The target was a pyrin domain-containing protein from Echeneis naucrates.

Target sequence: MAAPKEILLQKLQDLGKEEFETFKWYLQNQEDFQRIPKSQLENADRLITVDLMVRTYSRKFIEVAKVDLVKMNRNDLVEDLPDFSTQIREQTRNNHQTRRHL

Starting binder sequence: SALERAVEEFERQEDELARLSRELGFEDDPEGIEFVDANHAGYQNIDAAIEIAAALEELDEEEAERLIRRHLRRANRSLRRLRRILRRVRRRR

The two are predicted to dock like this:
């Protein structure tokens, strides 16, 4: 499975340049989640932006991305974004199933 | 389980502290970076504890439990650091 960071990066790379600037604007100007300062984002590329989101939002970074993409009317990009909690549970389940055969 | 309860309690306290931080609005201050870093460190320790618990059958059980407790203690220290940052910001106001 691709890591959630890598999947989000792919979705941000699917955004056009103007759309990506709008996504960063929401990170600076949202009420329900911590705002990322403009000074950190104004020169951030898509990779740096994902790293900032992980650092700022921890487990919620996918949730924040989903909210912002919905506001941008890009629900098509939301459909493939994982639930971070589901990814952790799947990893735990696979370890158990593998050992059961031994 | 004890780990599940500890994780839920950490998330509950972190959510409250994060809400308070947004109300104070100090993201552009040096304390804003300090808060984000401490919060992230707390979650890194929570994630480490979960990872160790997921691998219990590959590890010595007592050693794994000791490591989990250590990570949970570090996560709680991060919550205390978040509270200290909030107190400092409030005093300036």
């Amino acid at each position: 499975m691709a890591a959630p960071k890598e999947i989000l990066l792919q979705k941000l790379q699917d955004l056009g340049k103007e759309e990506f600037e709008t996504f960063k604007w929401y990170l600076q100007n949202q009420e329900d989640f911590q705002r990322i300062p403009k000074s950190q984002l104004e020169n951030a590329d898509r990779l740096i932006t994902v790293d900032l989101m992980v650092r700022t939002y921890s487990r919620k970074f996918i949730e924040v991305a989903k909210v912002d993409l919905v506001k941008m009317n890009r629900n098509d990009l939301v459909e493939d974004l994982p639930d971070f909690s589901t990814q952790i549970r799947e990893q735990t389940r696979n370890n158990h199933q593998t050992r059961r055969h031994l | 389980s004890a780990l599940e309860r500890a994780v839920e309690e950490f998330e509950r306290q972190e959510d409250e502290l994060a809400r308070l931080s947004r109300e104070l609005g100090f993201e552009d201050d040096p304390e804003g970076i300090e808060f984000v870093d401490a919060n992230h460190a707390g979650y890194q320790n929570i994630d480490a504890a979960i990872e160790i618990a997921a691998a219990l059958e590959e590890l010595d059980e007592e050693e794994a439990e000791r490591l989990i407790r250590r990570h949970l203690r570090r996560a709680n220290r991060s919550l205390r650091r978040l509270r200290r940052i909030l107190r400092r910001v409030r005093r300036r106001r």

All the structures and binding effects described here were computed, not measured.

The first variant carried I33D, in the binder's second helix, and predicted affinity rose. The isoleucine had only grazed target Q40, whereas the aspartate hydrogen-bonded to it and formed a salt bridge with target R55. Binder H40 also gained a hydrogen bond to target S58. A carboxylate presumably suited this polar, positively charged spot better than a hydrocarbon did. This variant became the incumbent, the design on which further substitutions were made.

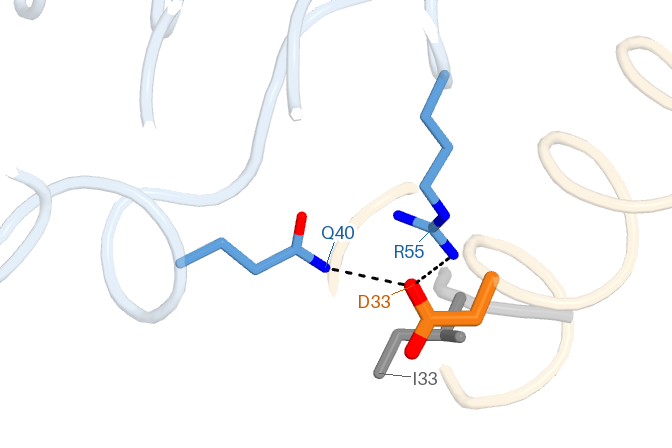
I33D with target Q40 and R55, showing the old side chain in gray, the new one in orange and the target's residues in blue. Only one of the repeated predictions is pictured each time, with dashes for its possible hydrogen bonds; the text counts only contacts that most of the models share.

D47Y, farther along the second helix, was predicted to weaken binding severely. The aspartate had made a salt bridge with target R59, and with tyrosine there the binder could not be placed reliably. The lost charge, the bulky ring or both may have been responsible. D47 stayed.

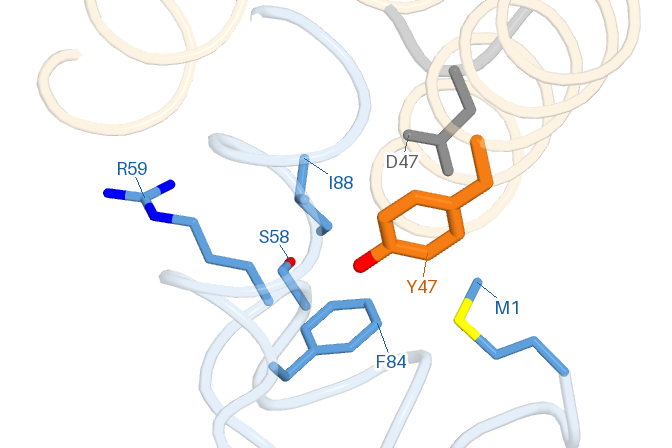
D47Y with target M1, S58, R59, F84 and I88.

With E4Q, near the start of the first helix, predicted affinity was essentially unchanged. The glutamate had rested against target T92, while the glutamine lay against target I88 in a shifted pose. Neither the charge nor that particular contact seemed to matter much, and the incumbent kept E4.

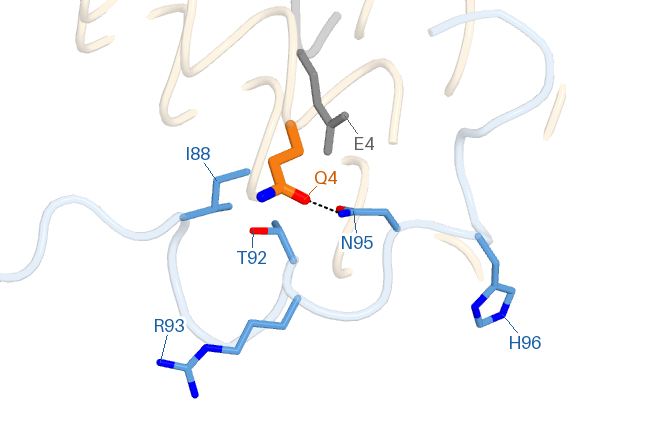
E4Q with target I88, T92, R93, N95 and H96.

Next came E27N, in the loop between the first two helices, and predicted affinity fell sharply. The glutamate had lain along target R35 and P37, forming a salt bridge with the arginine. The shorter, neutral asparagine kept only the packing against R35. Binder R22 gained hydrogen bonds to the target backbone, but binder D33 lost its salt bridge to target R55, and binder V36 lost contact with that same arginine. The loop's charge pair may therefore have helped seat the neighbouring helix. E27 was retained.

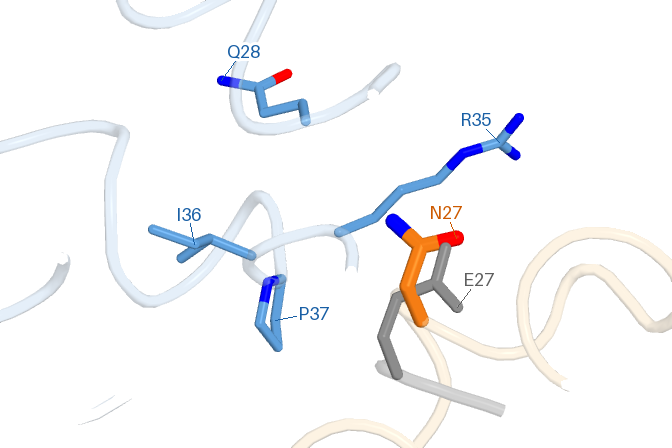
E27N with target Q28, R35, I36 and P37.

For D33W, back in the second helix, the predicted effect was strongly negative. Tryptophan lay against target Q40 and R55 but made neither the hydrogen bond nor the salt bridge of the aspartate, and binder H40 came away from target V54. More surface was apparently a poor exchange for polar complementarity, so D33 remained.

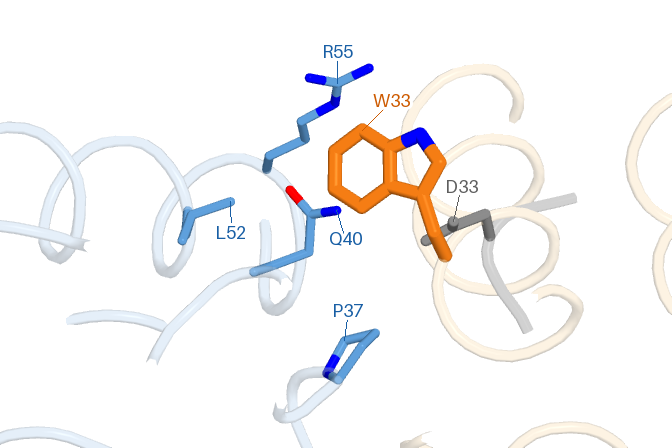
D33W with target P37, Q40, L52 and R55.

A18Y, in the first helix, greatly decreased predicted affinity. The alanine had scarcely reached target Q34; the tyrosine packed against target F33 and Q34 and hydrogen-bonded to the Q34 backbone. Binder R22 gained a hydrogen bond to the backbone of target E31, while binder H40 lost its bond to target S58. These changes, mostly gains, did not readily explain so large a drop. The substitution was discarded.

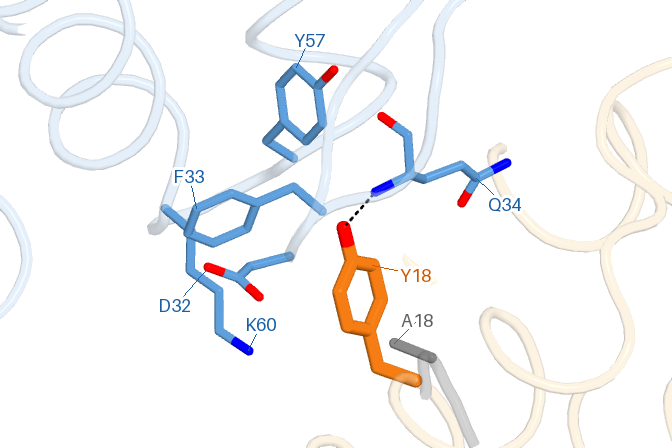
A18Y with target D32, F33, Q34, Y57 and K60.

The variant with V36E, in the second helix, was predicted to bind far more weakly and was set aside. Valine had packed against target R55, and the glutamate variant gave no dependable model of the complex. An acid near an arginine might look attractive, but binder D33 and D37 were already close by. Another carboxylate could have crowded like charges while removing a useful nonpolar contact.

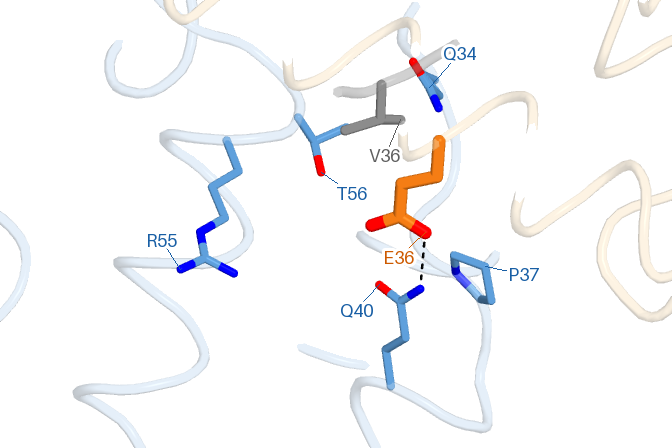
V36E with target Q34, P37, Q40, R55 and T56.

E4Y and R22Y were then made together, at opposite ends of the first helix, and predicted affinity fell steeply. Binder position 4 moved from target T92 to R93. Binder R22 had stretched along target D32, F33 and Q34, hydrogen-bonding to the D32 backbone. The tyrosine instead covered target E31 through F33 and bonded to the E31 backbone. Binder H40 also lost contact with target V54. The cost could not be assigned to either substitution alone, and neither was kept.

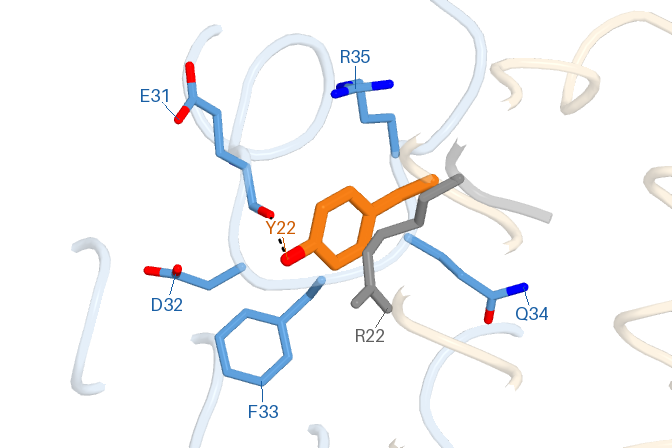
R22Y with target E31, D32, F33, Q34 and R35.

G32Y, early in the second helix, was predicted to strengthen binding. Glycine had made no consistent contact, but the tyrosine stacked against target P37 and hydrogen-bonded to target Q34 and the backbone of target R35. Elsewhere, binder R22 bonded to the backbone of target E31, and binder I68 met target L102. Aromatic rings often sit well on proline, and this one probably filled unused space beside the target loop. The variant became the incumbent, carrying both Y32 and D33.

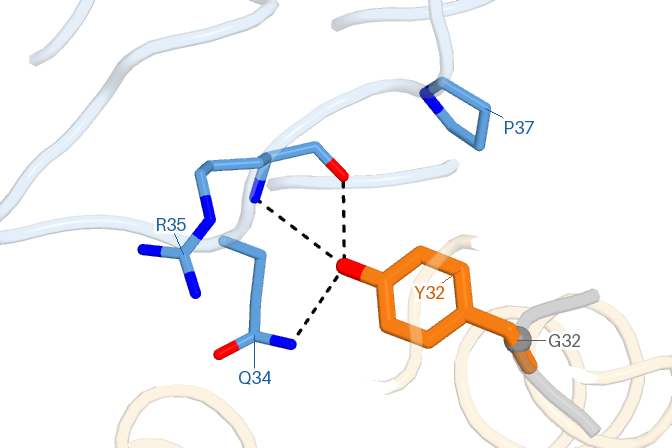
G32Y with target Q34, R35 and P37.

With V36T in the second helix, predicted affinity decreased. Threonine, similar to valine in shape, still touched target R55 and added a hydrogen bond to target Q34, but gave up the contact valine now made with target T56. Binder S21 and R22 both lost their hold on Q34, although R22 gained other contacts and binder E14 paired with target K60. Taken with V36E, this suggested a preference for a nonpolar side chain, and valine stayed.

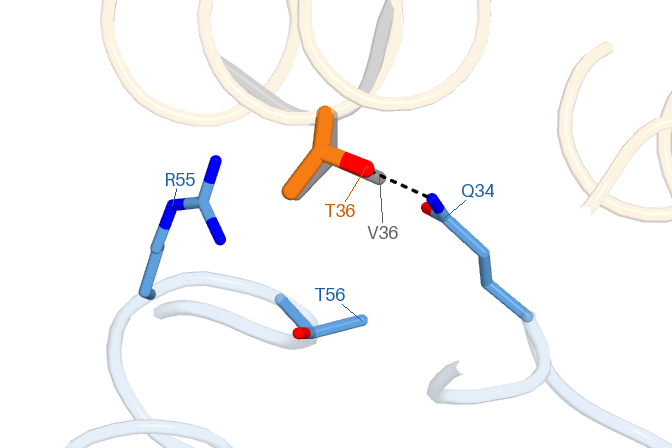
V36T with target Q34, R55 and T56.

Combining R22Y in the first helix with Y32F in the second had a large negative predicted effect. Y22 preserved the packing along target D32, F33 and Q34 but lacked arginine's hydrogen bond to the target E31 backbone. F32 touched target Q34 and P37 but, having no hydroxyl, lost the tyrosine's hydrogen bonds. Binder E27 gained a bond to Q34, while binder E4, V36 and I50 lost packing contacts. Either substitution could have done the damage, and the incumbent stood.

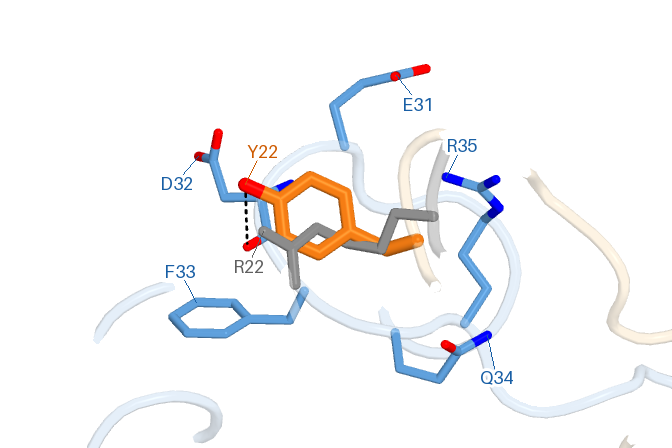
R22Y with target E31, D32, F33, Q34 and R35.

N39L, midway along the second helix, lowered predicted affinity and was dropped. The asparagine had only brushed target T56, and the leucine did no more at target S58. Farther away, binder R22 lost contact with target Q34 and binder I50 with target Q91, while binder E14 gained a salt bridge to target K60. The local contacts offered no clear explanation.

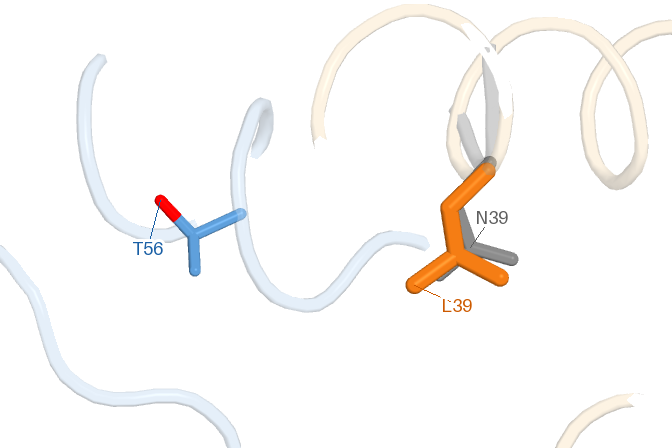
N39L with target T56.

On its own, R22K in the first helix was predicted to weaken binding. Lysine kept the positive charge and the hydrogen bond to the target E31 backbone, but its packing slid toward E31 and off target Q34, and the main-chain bond to target R35 disappeared. Binder E27 also lost its salt bridge to R35. Charge alone seemed insufficient; arginine's reach and flat guanidinium group probably fitted this loop better. R22 was kept.

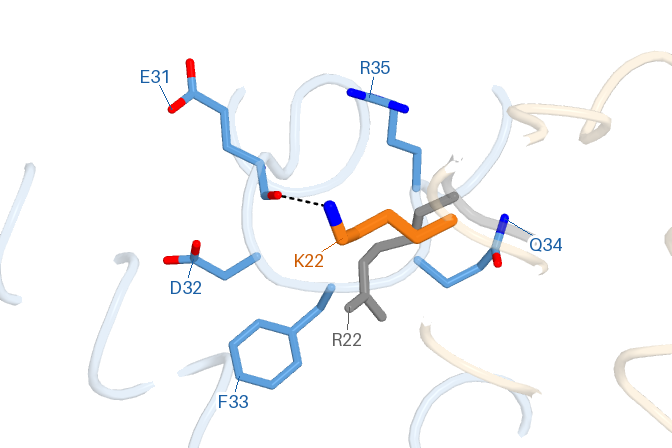
R22K with target E31, D32, F33, Q34 and R35.

The next variant paired Y32D in the second helix with I68T in the third, and predicted affinity dropped heavily. In the incumbent, Y32 had engaged target Q34, R35 and P37, and I68 had touched target L102. With smaller polar residues at both sites, no trustworthy binding geometry emerged. Losing the ring was a plausible cause, but the two effects could not be separated. Both substitutions were discarded.

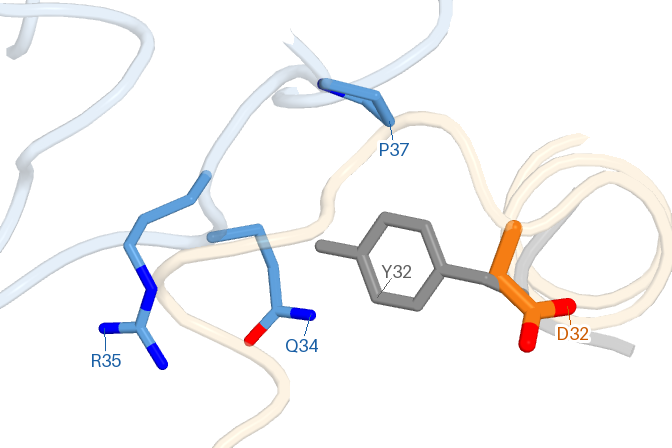
Y32D with target Q34, R35 and P37, the variant superimposed on the earlier design's pose.

For R22W in the first helix together with I50L late in the second, the predicted effect was negative. Tryptophan preserved the packing along target D32, F33 and Q34 and the main-chain bond to target R35, but not the hydrogen bond to the target E31 backbone. I50 had touched target Q91 and bonded through its backbone to target N95; the leucine touched target T92 instead. Binder E4 gained a salt bridge to target R93, while binder Y32 lost its hydrogen bond to Q34. Neither substitution could be blamed separately, and neither was carried forward.

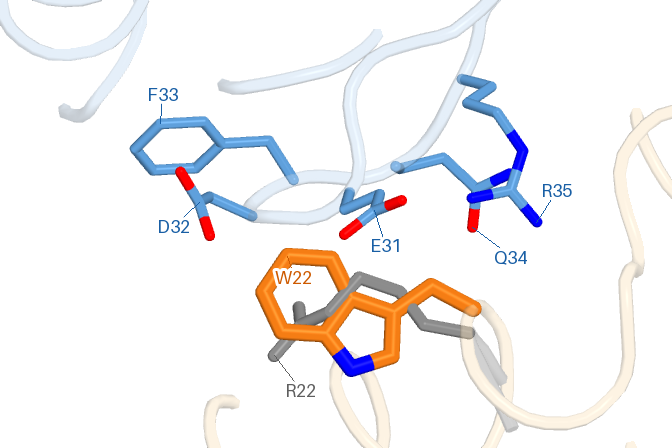
R22W with target E31, D32, F33, Q34 and R35.

When F26I, in the loop after the first helix, was combined with I50E in the second helix, predicted affinity increased. F26 had made no persistent contact, and the isoleucine just skimmed target Q34. E50 exchanged the contacts with target Q91 and N95 for a salt bridge to target R59, joining binder E11 and D47 around that arginine. Binder E27 gained packing against target P37, and binder Y32 lost its hydrogen bonds but now packed against Q34. The new salt bridge was an appealing explanation, though a change in the loop could also have contributed. Both substitutions entered the incumbent.

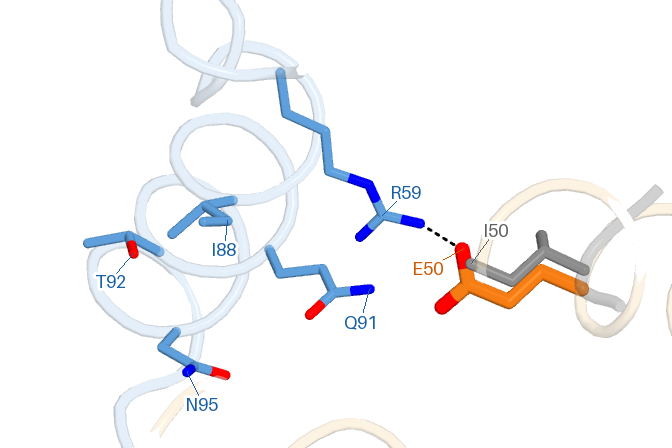
I50E with target R59, I88, Q91, T92 and N95.

D47M, in the second helix, left predicted affinity about where it was. Methionine replaced the salt bridge to target R59 with packing against the same residue, and binder E14 picked up a salt bridge to target K60. With binder E50 now also engaging R59, the charge at position 47 may have been dispensable. A flexible chain may also have fitted where tyrosine had not, although the two were tested in different backgrounds. The incumbent kept D47.

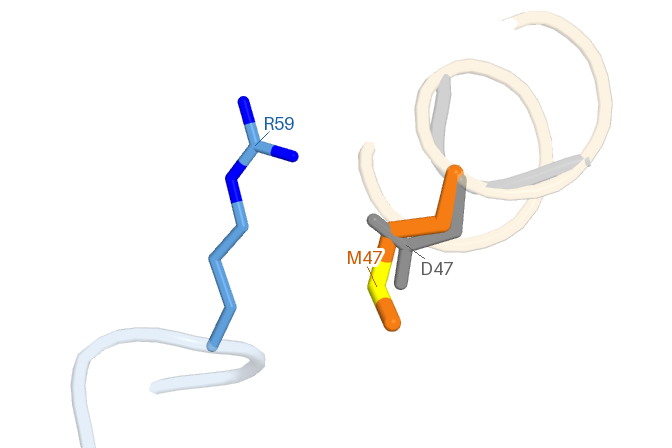
D47M with target R59, the old binder superimposed on the new pose.

R22E reversed a charge in the first helix and was predicted to weaken binding drastically. The arginine had engaged the target loop from E31 to R35, whereas the glutamate variant found no convincing position on the target. Repulsion from target E31 and D32 was a likely reason, on top of the loss of arginine's shape and hydrogen bonding. The incumbent was unchanged.

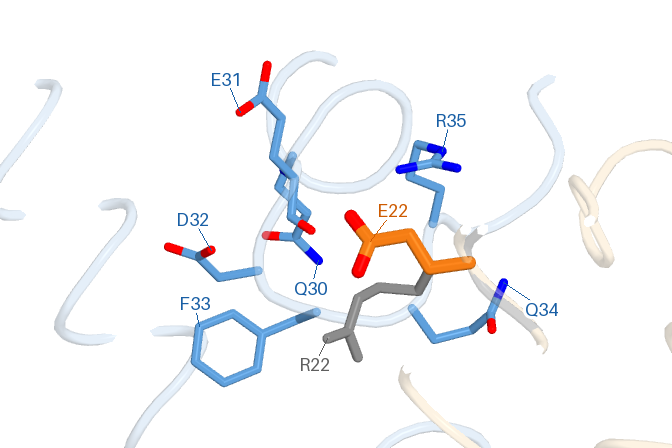
R22E with target E31, D32, F33, Q34, R35 and Q30, the variant superimposed on the earlier design's pose.

With D33N, in the second helix, predicted affinity fell a long way. Asparagine kept the hydrogen bond to target Q40 but lost both the salt bridge and the packing with target R55. The binder shifted, making some new first-helix contacts but breaking the salt bridge from its E11 to target R59 and the hydrogen bond from its S21 to target Q34. Because asparagine is nearly the same size as aspartate, the result pointed to charge as the important property at position 33. D33 stayed.

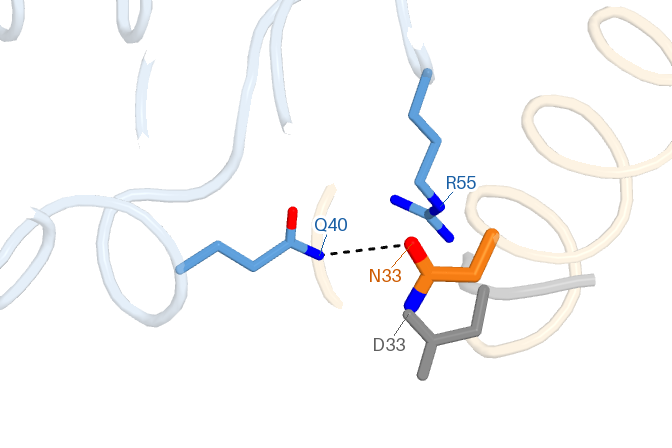
D33N with target Q40 and R55, the old binder superimposed on the new pose.

The best design overall carried F26I, G32Y, I33D and I50E. It was predicted to bind far more strongly than the starting design, and its interface was modelled with confidence.

Final binder sequence: SALERAVEEFERQEDELARLSRELGIEDDPEYDEFVDANHAGYQNIDAAEEIAAALEELDEEEAERLIRRHLRRANRSLRRLRRILRRVRRRR

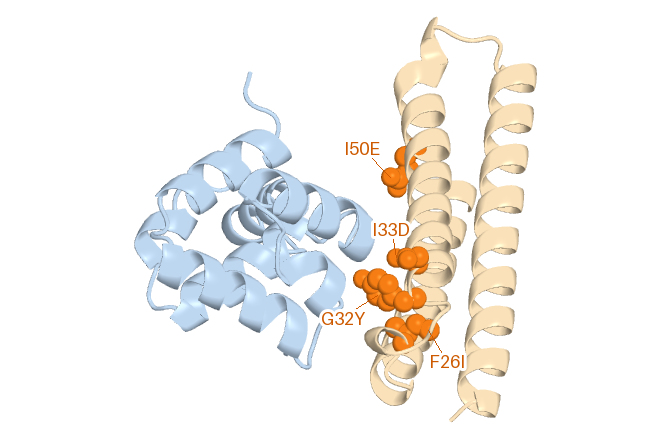
The whole final complex, with the target in pale blue, the binder in pale orange and the side chains that differ from the start as orange spheres.

The predictions favored a binder that met this target's arginines with acidic side chains. The clearest cases were binder D33, which shared target R55 with binder D37 and also reached target Q40, and binder E27, paired with target R35. Around target R59, the best design placed E11, D47 and E50, though position 47 tolerated methionine with the other two present, and E50 was only tested alongside I26. Binder D15 against target K60, S21 against target Q34, and H40 and Y43 along the target stretch from V54 to R59 completed the interface but were never varied.

Along the target loop from E31 to P37, the predictions favored arginine at binder position 22, beside the acidic residues, and tyrosine at position 32, against the proline. At binder position 36 they preferred nonpolar valine against target R55. They argued against neutralizing positions 27 or 33, replacing R22 even with lysine, making position 36 polar, putting leucine at 39, and introducing large aromatic residues at 18, 33 or 47, even where the ring offered new contacts.